# Designing a nanobody against a VbhA domain protein

The target is an antitoxin VbhA domain-containing protein from Cyanobacteriota.

Target sequence: MANEMSAAEQQELENLRQIVERAIADGVLTQAERDAIIAAMRADGKVTYEELALVRQLVSDKVATGELKAEG

Starting nanobody, numbered sequentially along its chain: EVKLVESGGGLVQPGGSLRLSCAASGFTSGGSEIGWYRQTPGKQRDLVADIIPLFGELYGDSVKGRFTISRDNTKNTVYLQMNSLKPEDTAVYYCAAYPPGSENKTYWGQGTQVTVSS

The two are predicted to dock like this:
């Protein structure tokens, strides 16, 4: 489901992308990093389909192949 | 072929409970993000609950504390337990899945109607 996004929404999505990319860079997601990603998704008061899609794109394939692991 | 079939919807009084089921086939649901959205006429689908690998369960603000998402991998089925239902929960509920390697494609079920009315 695609929506037209404002410049502010695009900036918030880019901020989320950077947080996620830093968190997954070493192949391990800590609980603190997972919490920070969730907080970033909620920063505008609602978790959106687009935010979930971005996190999925960056994370899901690595989880499925075992290249990304959770700490604890 | 990826398929999602929702069931468990119906008419219930305010304060009541329902459990929705999303039976998945064509992929293994255990490693996949699967969730529930809901839609009222004329509006976009809103997030209700999602199970996200490594992140756990995420809920829409309006249902947090009242709804619980769960997964039974032996049945390849995801559930939504809905407690303390309110008239504003009235909607068509859709299961959505995002199988790994699907290039971020969303697969939707046909939906199941939930009506909360006295």
């Amino acid at each position: 489901m695609a929506n037209e996004m404002s410049a502010a929404e695009q900036q918030e999505l880019e901020n989320l992308r950077q947080i996620v990319e830093r968190a997954i860079a070493d192949g391990v997601l800590t609980q603190a990093e997972r919490d920070a990603i969730i907080a970033a998704m909620r920063a505008d008061g609602k978790v959106t389909y687009e935010e979930l899609a971005l996190v999925r794109q960056l994370v899901s394939d690595k989880v499925a192949t075992g290249e990304l692991k959770a700490e604890g | 072929e990826v398929k999602l079939v929702e069931s468990g919807g119906g008419l219930v009084q305010p304060g009541g409970s329902l459990r929705l089921s999303c039976a998945a086939s064509g992929f293994t649901s255990g490693g996949s993000e699967i969730g529930w959205y809901r839609q009222t006429p004329g509006k976009q689908r809103d997030l209700v609950a999602d199970i996200i690998p490594l992140f756990g369960e995420l809920y829409g603000d309006s249902v947090k504390g009242r709804f619980t998402i769960s997964r039974d991998n032996t049945k390849n089925t995801v559930y939504l337990q809905m407690n303390s239902l309110k008239p504003e929960d009235t909607a068509v509920y859709y299961c959505a899945a995002y199988p790994p390697g699907s290039e971020n494609k969303t697969y939707w079920g046909q939906g199941t109607q939930v009506t909360v009315s006295s």

Every structure here is computed, so each effect on binding is a prediction rather than a measurement.

## CDR2 and the target's hydrophobic patch

The first candidate changes the binder by E33W, D50I, F55H and L58I. Glu33 forms a salt bridge with target Arg56, Asp50 grazes target Leu52, and Leu58 rests on target Val47. Phe55, in CDR2, lies against target Leu29, Arg34, Ile37, Ile38, Val55 and Val59. Following these changes, how does binding compare with the starting design, our incumbent?

It is predicted to be far worse, and no reliable pose emerges. Losing a salt bridge while putting polar histidine into a hydrophobic patch is a plausible cause.

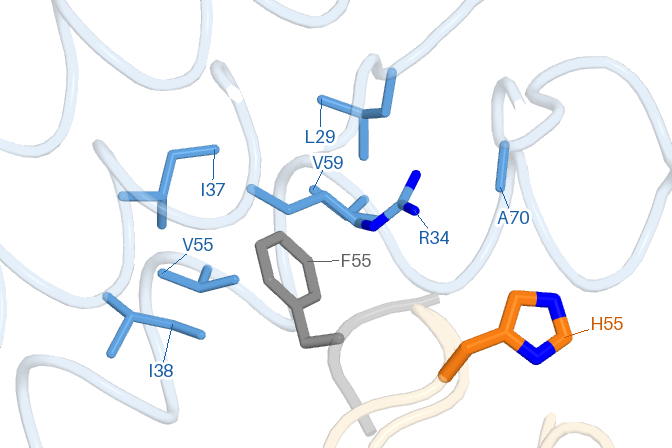
F55H is overlaid on the earlier pose near target Ile37, Ile38 and Val55, with the old side chain gray, the new one orange and target residues blue. Only one of the repeated predictions is pictured each time, with dashes for its possible hydrogen bonds; the discussion ignores those that don't recur across predictions.

F55Y adds a hydroxyl to that same phenyl ring, and G101L replaces a CDR3 glycine with no steady target contact. Is this candidate a stronger binder than the incumbent?

No, it is predicted to be weaker, and its placement is uncertain. Burying a hydroxyl among nonpolar side chains may be costly, though losing glycine's flexibility could also matter.

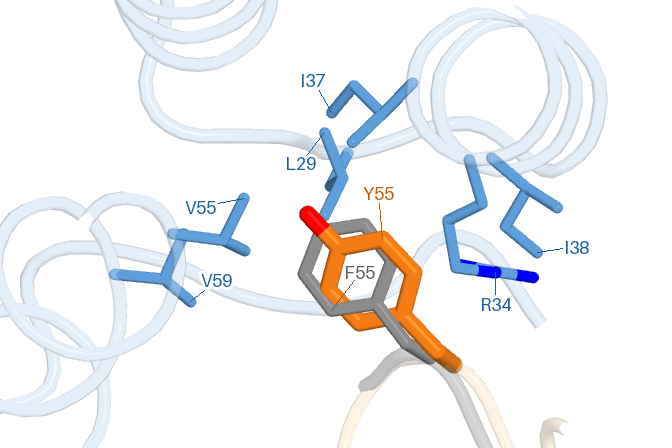
F55Y is shown with target Leu29, Arg34, Ile37, Ile38, Val55 and Val59.

## The loops along the Arg56 helix

Y98Q replaces a CDR3 tyrosine lying against target Tyr49 and Arg56, while G101Y enlarges the noncontacting glycine. How does this candidate stack up against the incumbent?

Predicted binding is roughly level, so the incumbent stays. Gln98 hydrogen-bonds to target Arg56, whose salt bridge passes from binder Glu33 to Asp50 as the pose shifts. Tyr101 finds no partner. Gains and losses seem to cancel.

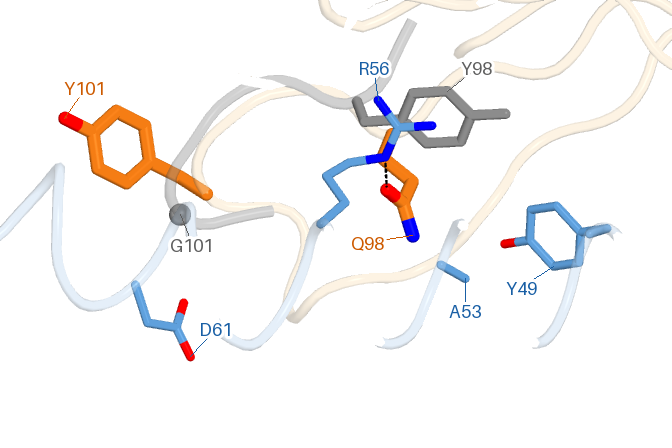
Y98Q and G101Y appear with target Tyr49, Arg56 and Asp61.

Next come D50E, P53R, F55S and G101V. In the binder, Asp50 grazes target Leu52, Phe55 fills the hydrophobic patch, and Pro53 and Gly101 lack steady contacts. Would this candidate bind better or worse than the incumbent?

Worse, by prediction. Glu50 gains a salt bridge to target Arg56, but Arg53 only brushes the helix and Ser55 scarcely reaches target Ile38. Emptying the patch probably costs more than the new charge pair returns.

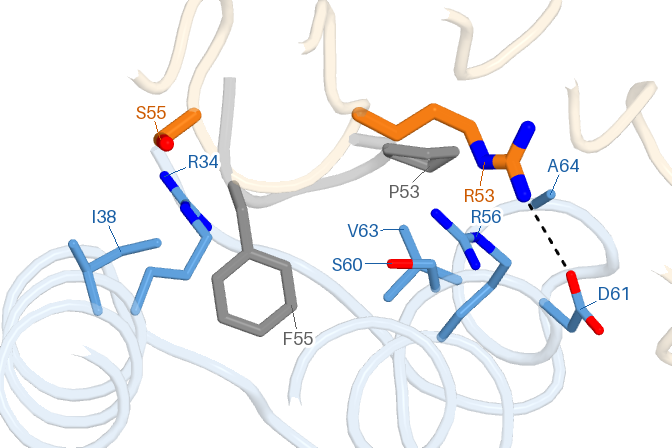
F55S and P53R are shown with target Ile38, Arg56 and Ser60.

L54G removes a CDR2 side chain touching target Ala70, at a position with a backbone hydrogen bond to target Arg34. N104S shortens a CDR3 residue hydrogen-bonded to target Arg56. Do they weaken or strengthen binding?

They weaken predicted binding. Gly54 keeps the backbone bond but loses the packing, and Ser104 merely skims target Asp61. Either lost contact could be responsible.

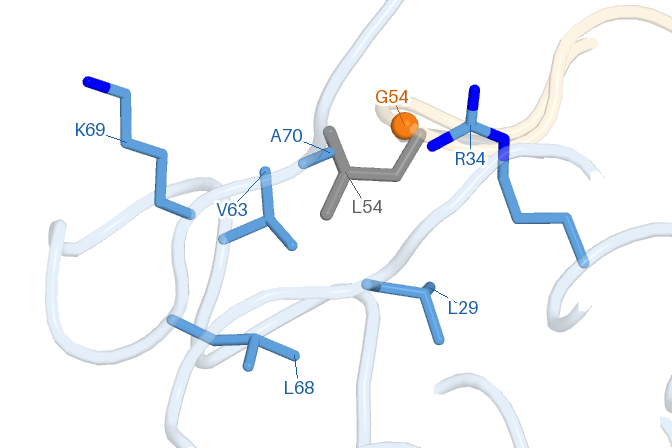
L54G is shown with target Arg34, Val63 and Ala70.

L54W and F55K alter the binder residues facing target Ala70 and the hydrophobic patch. They come with Y59V, at a backbone hydrogen bond to target Arg42, and T106V, at a hydrogen bond to target Tyr49. How does binding now compare with the incumbent's?

It is computed to be worse, without a dependable pose. Lysine's charge in the patch is a likely culprit, although it is not tested alone.

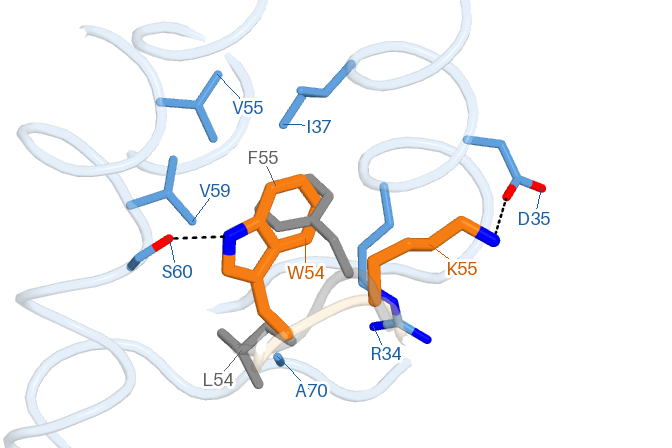
L54W and F55K appear with target Arg34, Ile37, Val55 and Ala70.

E33D shortens the CDR1 acid paired with target Arg56, and L54V trims the leucine touching target Ala70. S32A and P99R change residues without steady contacts. Is this candidate a stronger binder than the incumbent?

Yes, it is predicted to be stronger, and all four changes carry forward. Asp33 keeps the salt bridge, while Val54 nestles against target Arg34, Val59 and Val63 in a shifted pose. Framework Tyr37 now meets target Leu52, and framework Gln44 meets target Glu9 and Thr48. Shorter side chains may let the binder seat better, but no single change can take the credit.

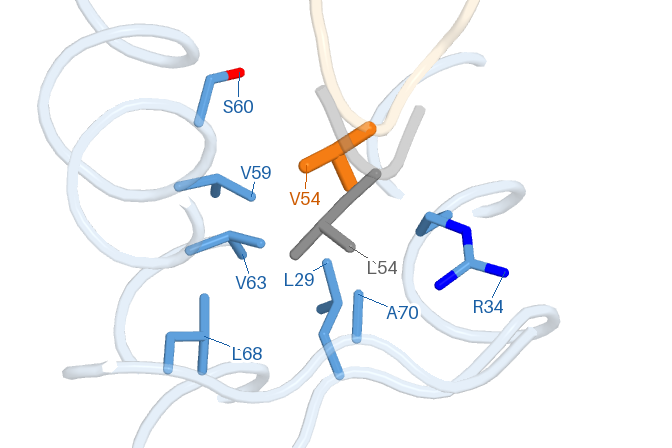
L54V is shown with target Arg34, Val59 and Val63.

## CDR3 and CDR2 around target Ser60 and Asp61

In the new incumbent, Asn104 only grazes target Asp61 and Lys105 has no steady contact. How does a candidate with N104S and K105E stack up?

It is roughly level in predicted binding and is not kept. Ser104 still grazes target Asp61 and Glu105 stays clear, consistent with both lying at the margin of this pose.

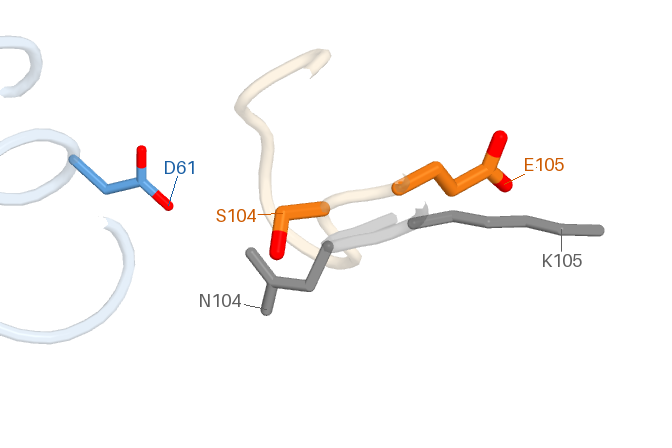
N104S and K105E appear with target Asp61.

Consider D50E, V54Y, L58W and Y98R. Binder Asp50 now pairs with target Arg56, Val54 contacts target Arg34, Val59 and Val63, Leu58 skims the surface around target Met41, and Tyr98 leans on target Arg56 while hydrogen-bonding to target Asp61. Would this candidate bind better or worse?

It is expected to bind worse. Glu50 keeps the salt bridge, Tyr54 reaches target Ala70 and Trp58 packs broadly, but the pose shifts and some framework contacts disappear. Arg98 also brings positive charge beside target Arg56, which may outweigh the added packing.

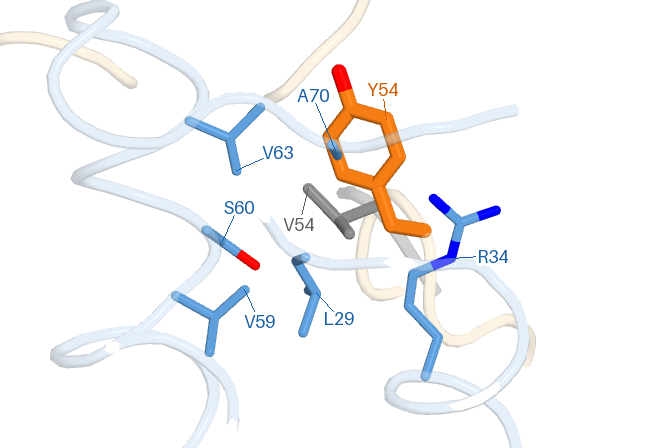
V54Y is shown with target Arg34, Val59, Val63 and Ala70.

P53E and Y59P change CDR2 residues with backbone hydrogen bonds to target Ser60 and Arg42, respectively. Y98L and T106I change CDR3 residues hydrogen-bonded to target Asp61 and Tyr49. Does this set weaken or strengthen binding?

It greatly weakens predicted binding, leaving no trustworthy pose. Leucine and isoleucine side chains cannot hydrogen-bond, and proline may distort the backbone at 59, so several polar links could fail together.

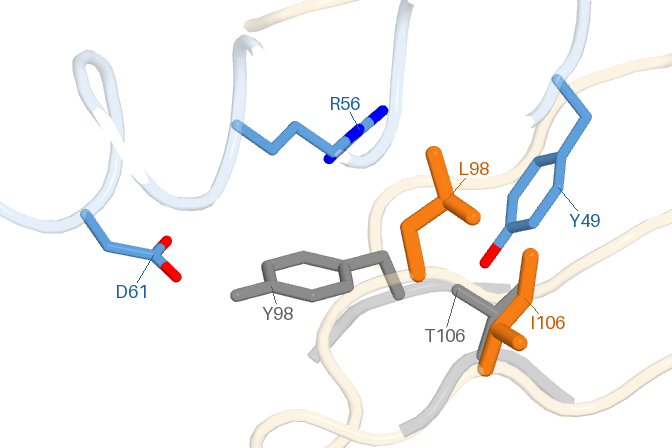
Y98L and T106I are overlaid on the earlier pose with target Tyr49, Arg56 and Asp61.

## The CDR1 and CDR2 face

I51W, P53Y, F55L and L58K all fall in CDR2. Ile51 and Pro53 make backbone hydrogen bonds to target Arg56 and Ser60, Phe55 occupies the patch, and Leu58 lightly touches the area around target Met41. How does this candidate compare with the incumbent?

It is predicted to bind comparably and is not adopted. Leu55 reaches the same target residues as phenylalanine, suggesting that hydrophobic bulk matters more than aromaticity. Tyr53 adds packing and Lys58 bonds to the backbone of target Ile38 and Met41, perhaps offsetting contacts lost at binder positions 44 and 51.

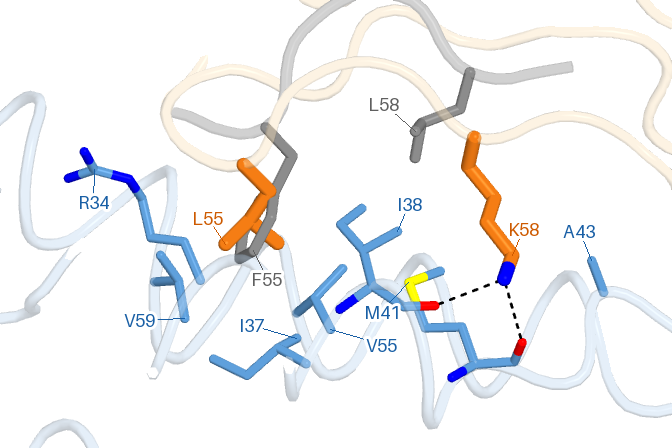
F55L and L58K appear with target Ile37, Ile38, Met41 and Val55.

G30S and G31N replace two CDR1 glycines, neither in steady contact with the target. Is this candidate a stronger binder?

No, it is modelled as weaker. Neither new residue engages the target, and binder Leu58 even gains packing against target Ile38, so the contacts do not explain the result.

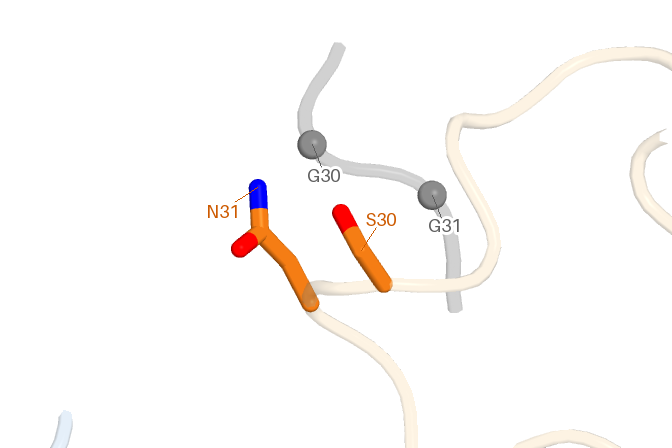
G30S and G31N are shown with the old binder overlaid on the new pose and no target residue close enough to draw.

D33P changes a salt-bridge partner of target Arg56, and F55P changes the patch's occupant. I51L and Y59F alter residues with backbone hydrogen bonds to target Arg56 and Arg42. Where does this candidate stand against the incumbent?

It falls far behind in predicted binding and cannot be placed with confidence. The prolines remove an acid and a large hydrophobic group, and may also bend both loops out of shape.

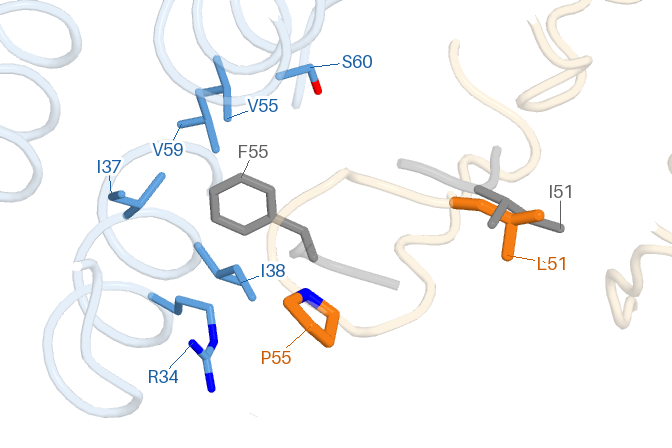
F55P and I51L appear with target Ile37, Ile38, Val55 and Ser60.

Now take D33W, I52N, N104T and T106K. Binder Asp33 pairs with target Arg56, Ile52 rests against target Leu52 and Arg56, Asn104 grazes target Asp61, and Thr106 hydrogen-bonds to target Tyr49. Would binding be better or worse?

Far worse, the prediction says. Trp33 lies against target Leu52 and Arg56 but offers no charge, Asn52 and Thr104 lose contact, and Lys106 keeps the bond to target Tyr49. Losing both the salt bridge and the neighbouring isoleucine's packing is the likely cost.

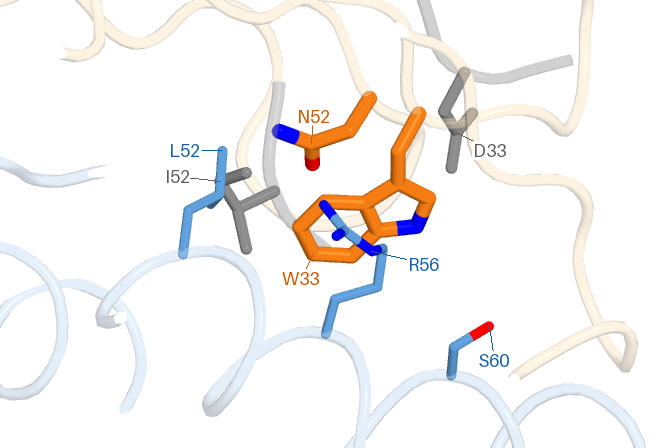
D33W and I52N are shown near target Leu52 and Arg56, with the old binder overlaid on the new pose.

I52L changes that same isoleucine, and P53L replaces the proline contacting target Ser60. E57I alters a noncontacting CDR2 residue, and N104S the one grazing target Asp61. Do these changes weaken or strengthen binding?

They strengthen predicted binding, and all four enter the incumbent. Binder Leu52 packs against target Leu52, while Leu53 and Ile57 have no steady partners. In CDR3, Ser104 and the Gly101 backbone hydrogen-bond to target Asp61, and Pro100 meets target Ser60. Since earlier candidates with N104S brought no gain, any benefit from serine probably depends on the accompanying changes.

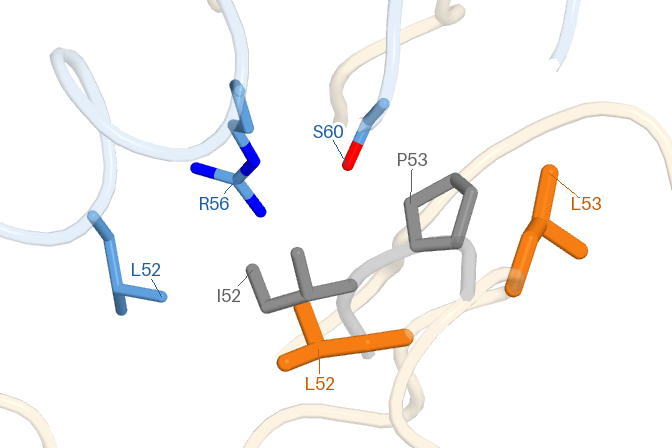
I52L and P53L appear with target Leu52, Arg56 and Ser60.

V54L lengthens the valine now touching target Ser60 and Val63, while L53P, I57P and E103Y change residues without steady contacts. Following these changes, how does binding compare with the incumbent's?

It is computed to be far worse. Leu54 reaches target Lys69 and Ala70, and Tyr103 lies against target Arg56 and Ser60, but framework Asp46 loses its salt bridge to target Lys46. The contacts do not readily explain so large a drop; proline at 57 may strain CDR2.

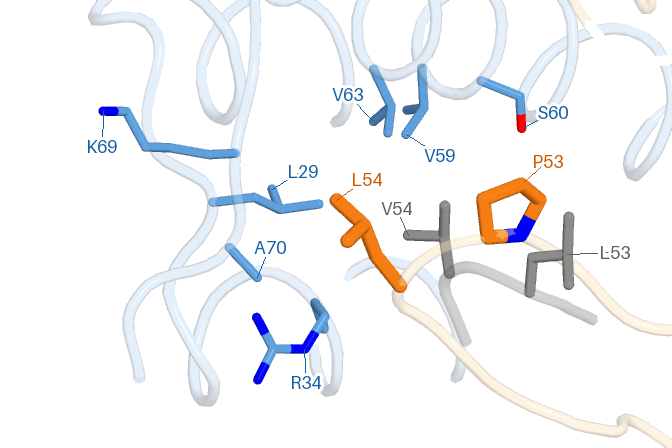
V54L and L53P are shown with target Ser60, Val63, Lys69 and Ala70.

## The outer edges of CDR1 and CDR3

S29I and G30S change CDR1 residues with no steady target contact. How does this candidate stack up against the incumbent?

Its predicted binding is roughly level, and it is not kept. Neither new residue engages the target. The bridge from binder Asp46 to target Lys46 disappears here too, suggesting that it is dispensable.

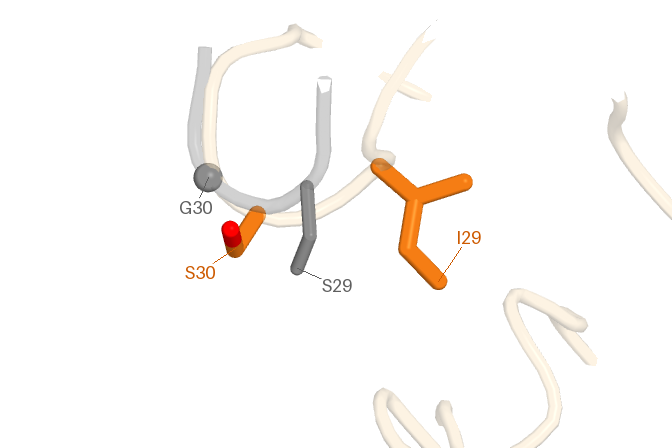
S29I and G30S are shown with no target residue near enough to draw.

S29I is now paired with K105E, at a CDR3 position that also lacks steady contact. Is this candidate a stronger binder than the incumbent?

Yes, it is predicted to be stronger, and both changes are kept. Neither new residue holds a contact, but binder Val54, Leu58 and Pro100 gain packing against target Arg34, Val47 and Ala64, respectively, as some framework contacts fade. Each change has appeared in a level candidate, so the effect seems indirect and dependent on context.

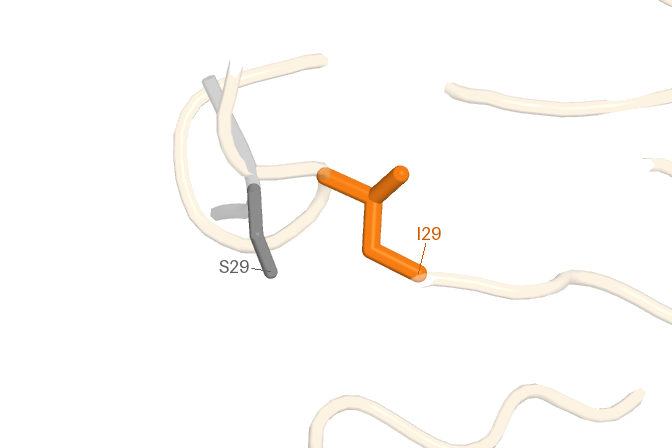
S29I is shown with no target residue within drawing range.

## The whole interface

This last candidate is the best overall, carrying S29I, S32A, E33D, I52L, P53L, L54V, E57I, P99R, N104S and K105E. It is predicted to bind far better than the start, with moderate confidence in the modelled interface.

Final sequence: EVKLVESGGGLVQPGGSLRLSCAASGFTIGGADIGWYRQTPGKQRDLVADILLVFGILYGDSVKGRFTISRDNTKNTVYLQMNSLKPEDTAVYYCAAYRPGSESETYWGQGTQVTVSS

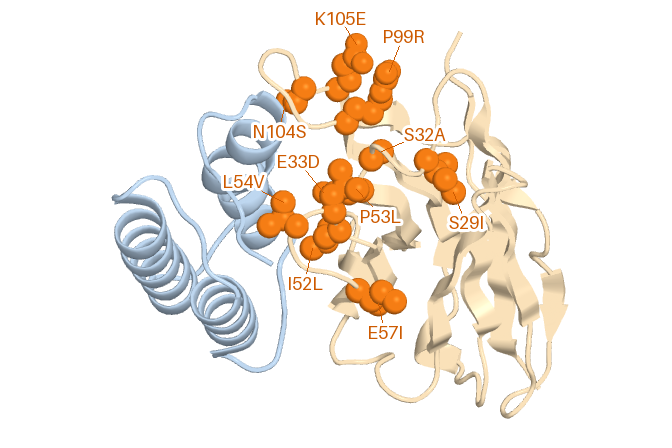
The final complex has the target in pale blue, the binder in pale orange and side chains that differ from the start as orange spheres.

The predictions favor a bulky nonpolar residue at binder position 55, against target Ile37, Ile38, Val55 and Val59. Phenylalanine serves, and leucine appears tolerated. Beside it, they favor compact valine at 54 and an aliphatic side chain at 52.

Around target Arg56, they favor binder acids at 33 and 50, with Tyr98 packed alongside. Target Asp61 suits hydrogen-bond donors from CDR3, supplied by Tyr98 and the Gly101 backbone, while binder Pro100 covers target Ser60 and Ala64. At the other edge, binder Leu47 and Leu58 cover target Val47, and binder Asp61 and the Tyr59 backbone hold target Arg42.

Because the changes come in groups, the warnings are inferences. The predictions disfavor polar, charged or small residues at binder position 55, loss of the acid at 33, positive charge at 98, and new prolines at contact positions. Extra packing alone does not reliably improve predicted binding, and it appears most useful when the hydrophobic patch stays filled and target Arg56 keeps its acidic partners.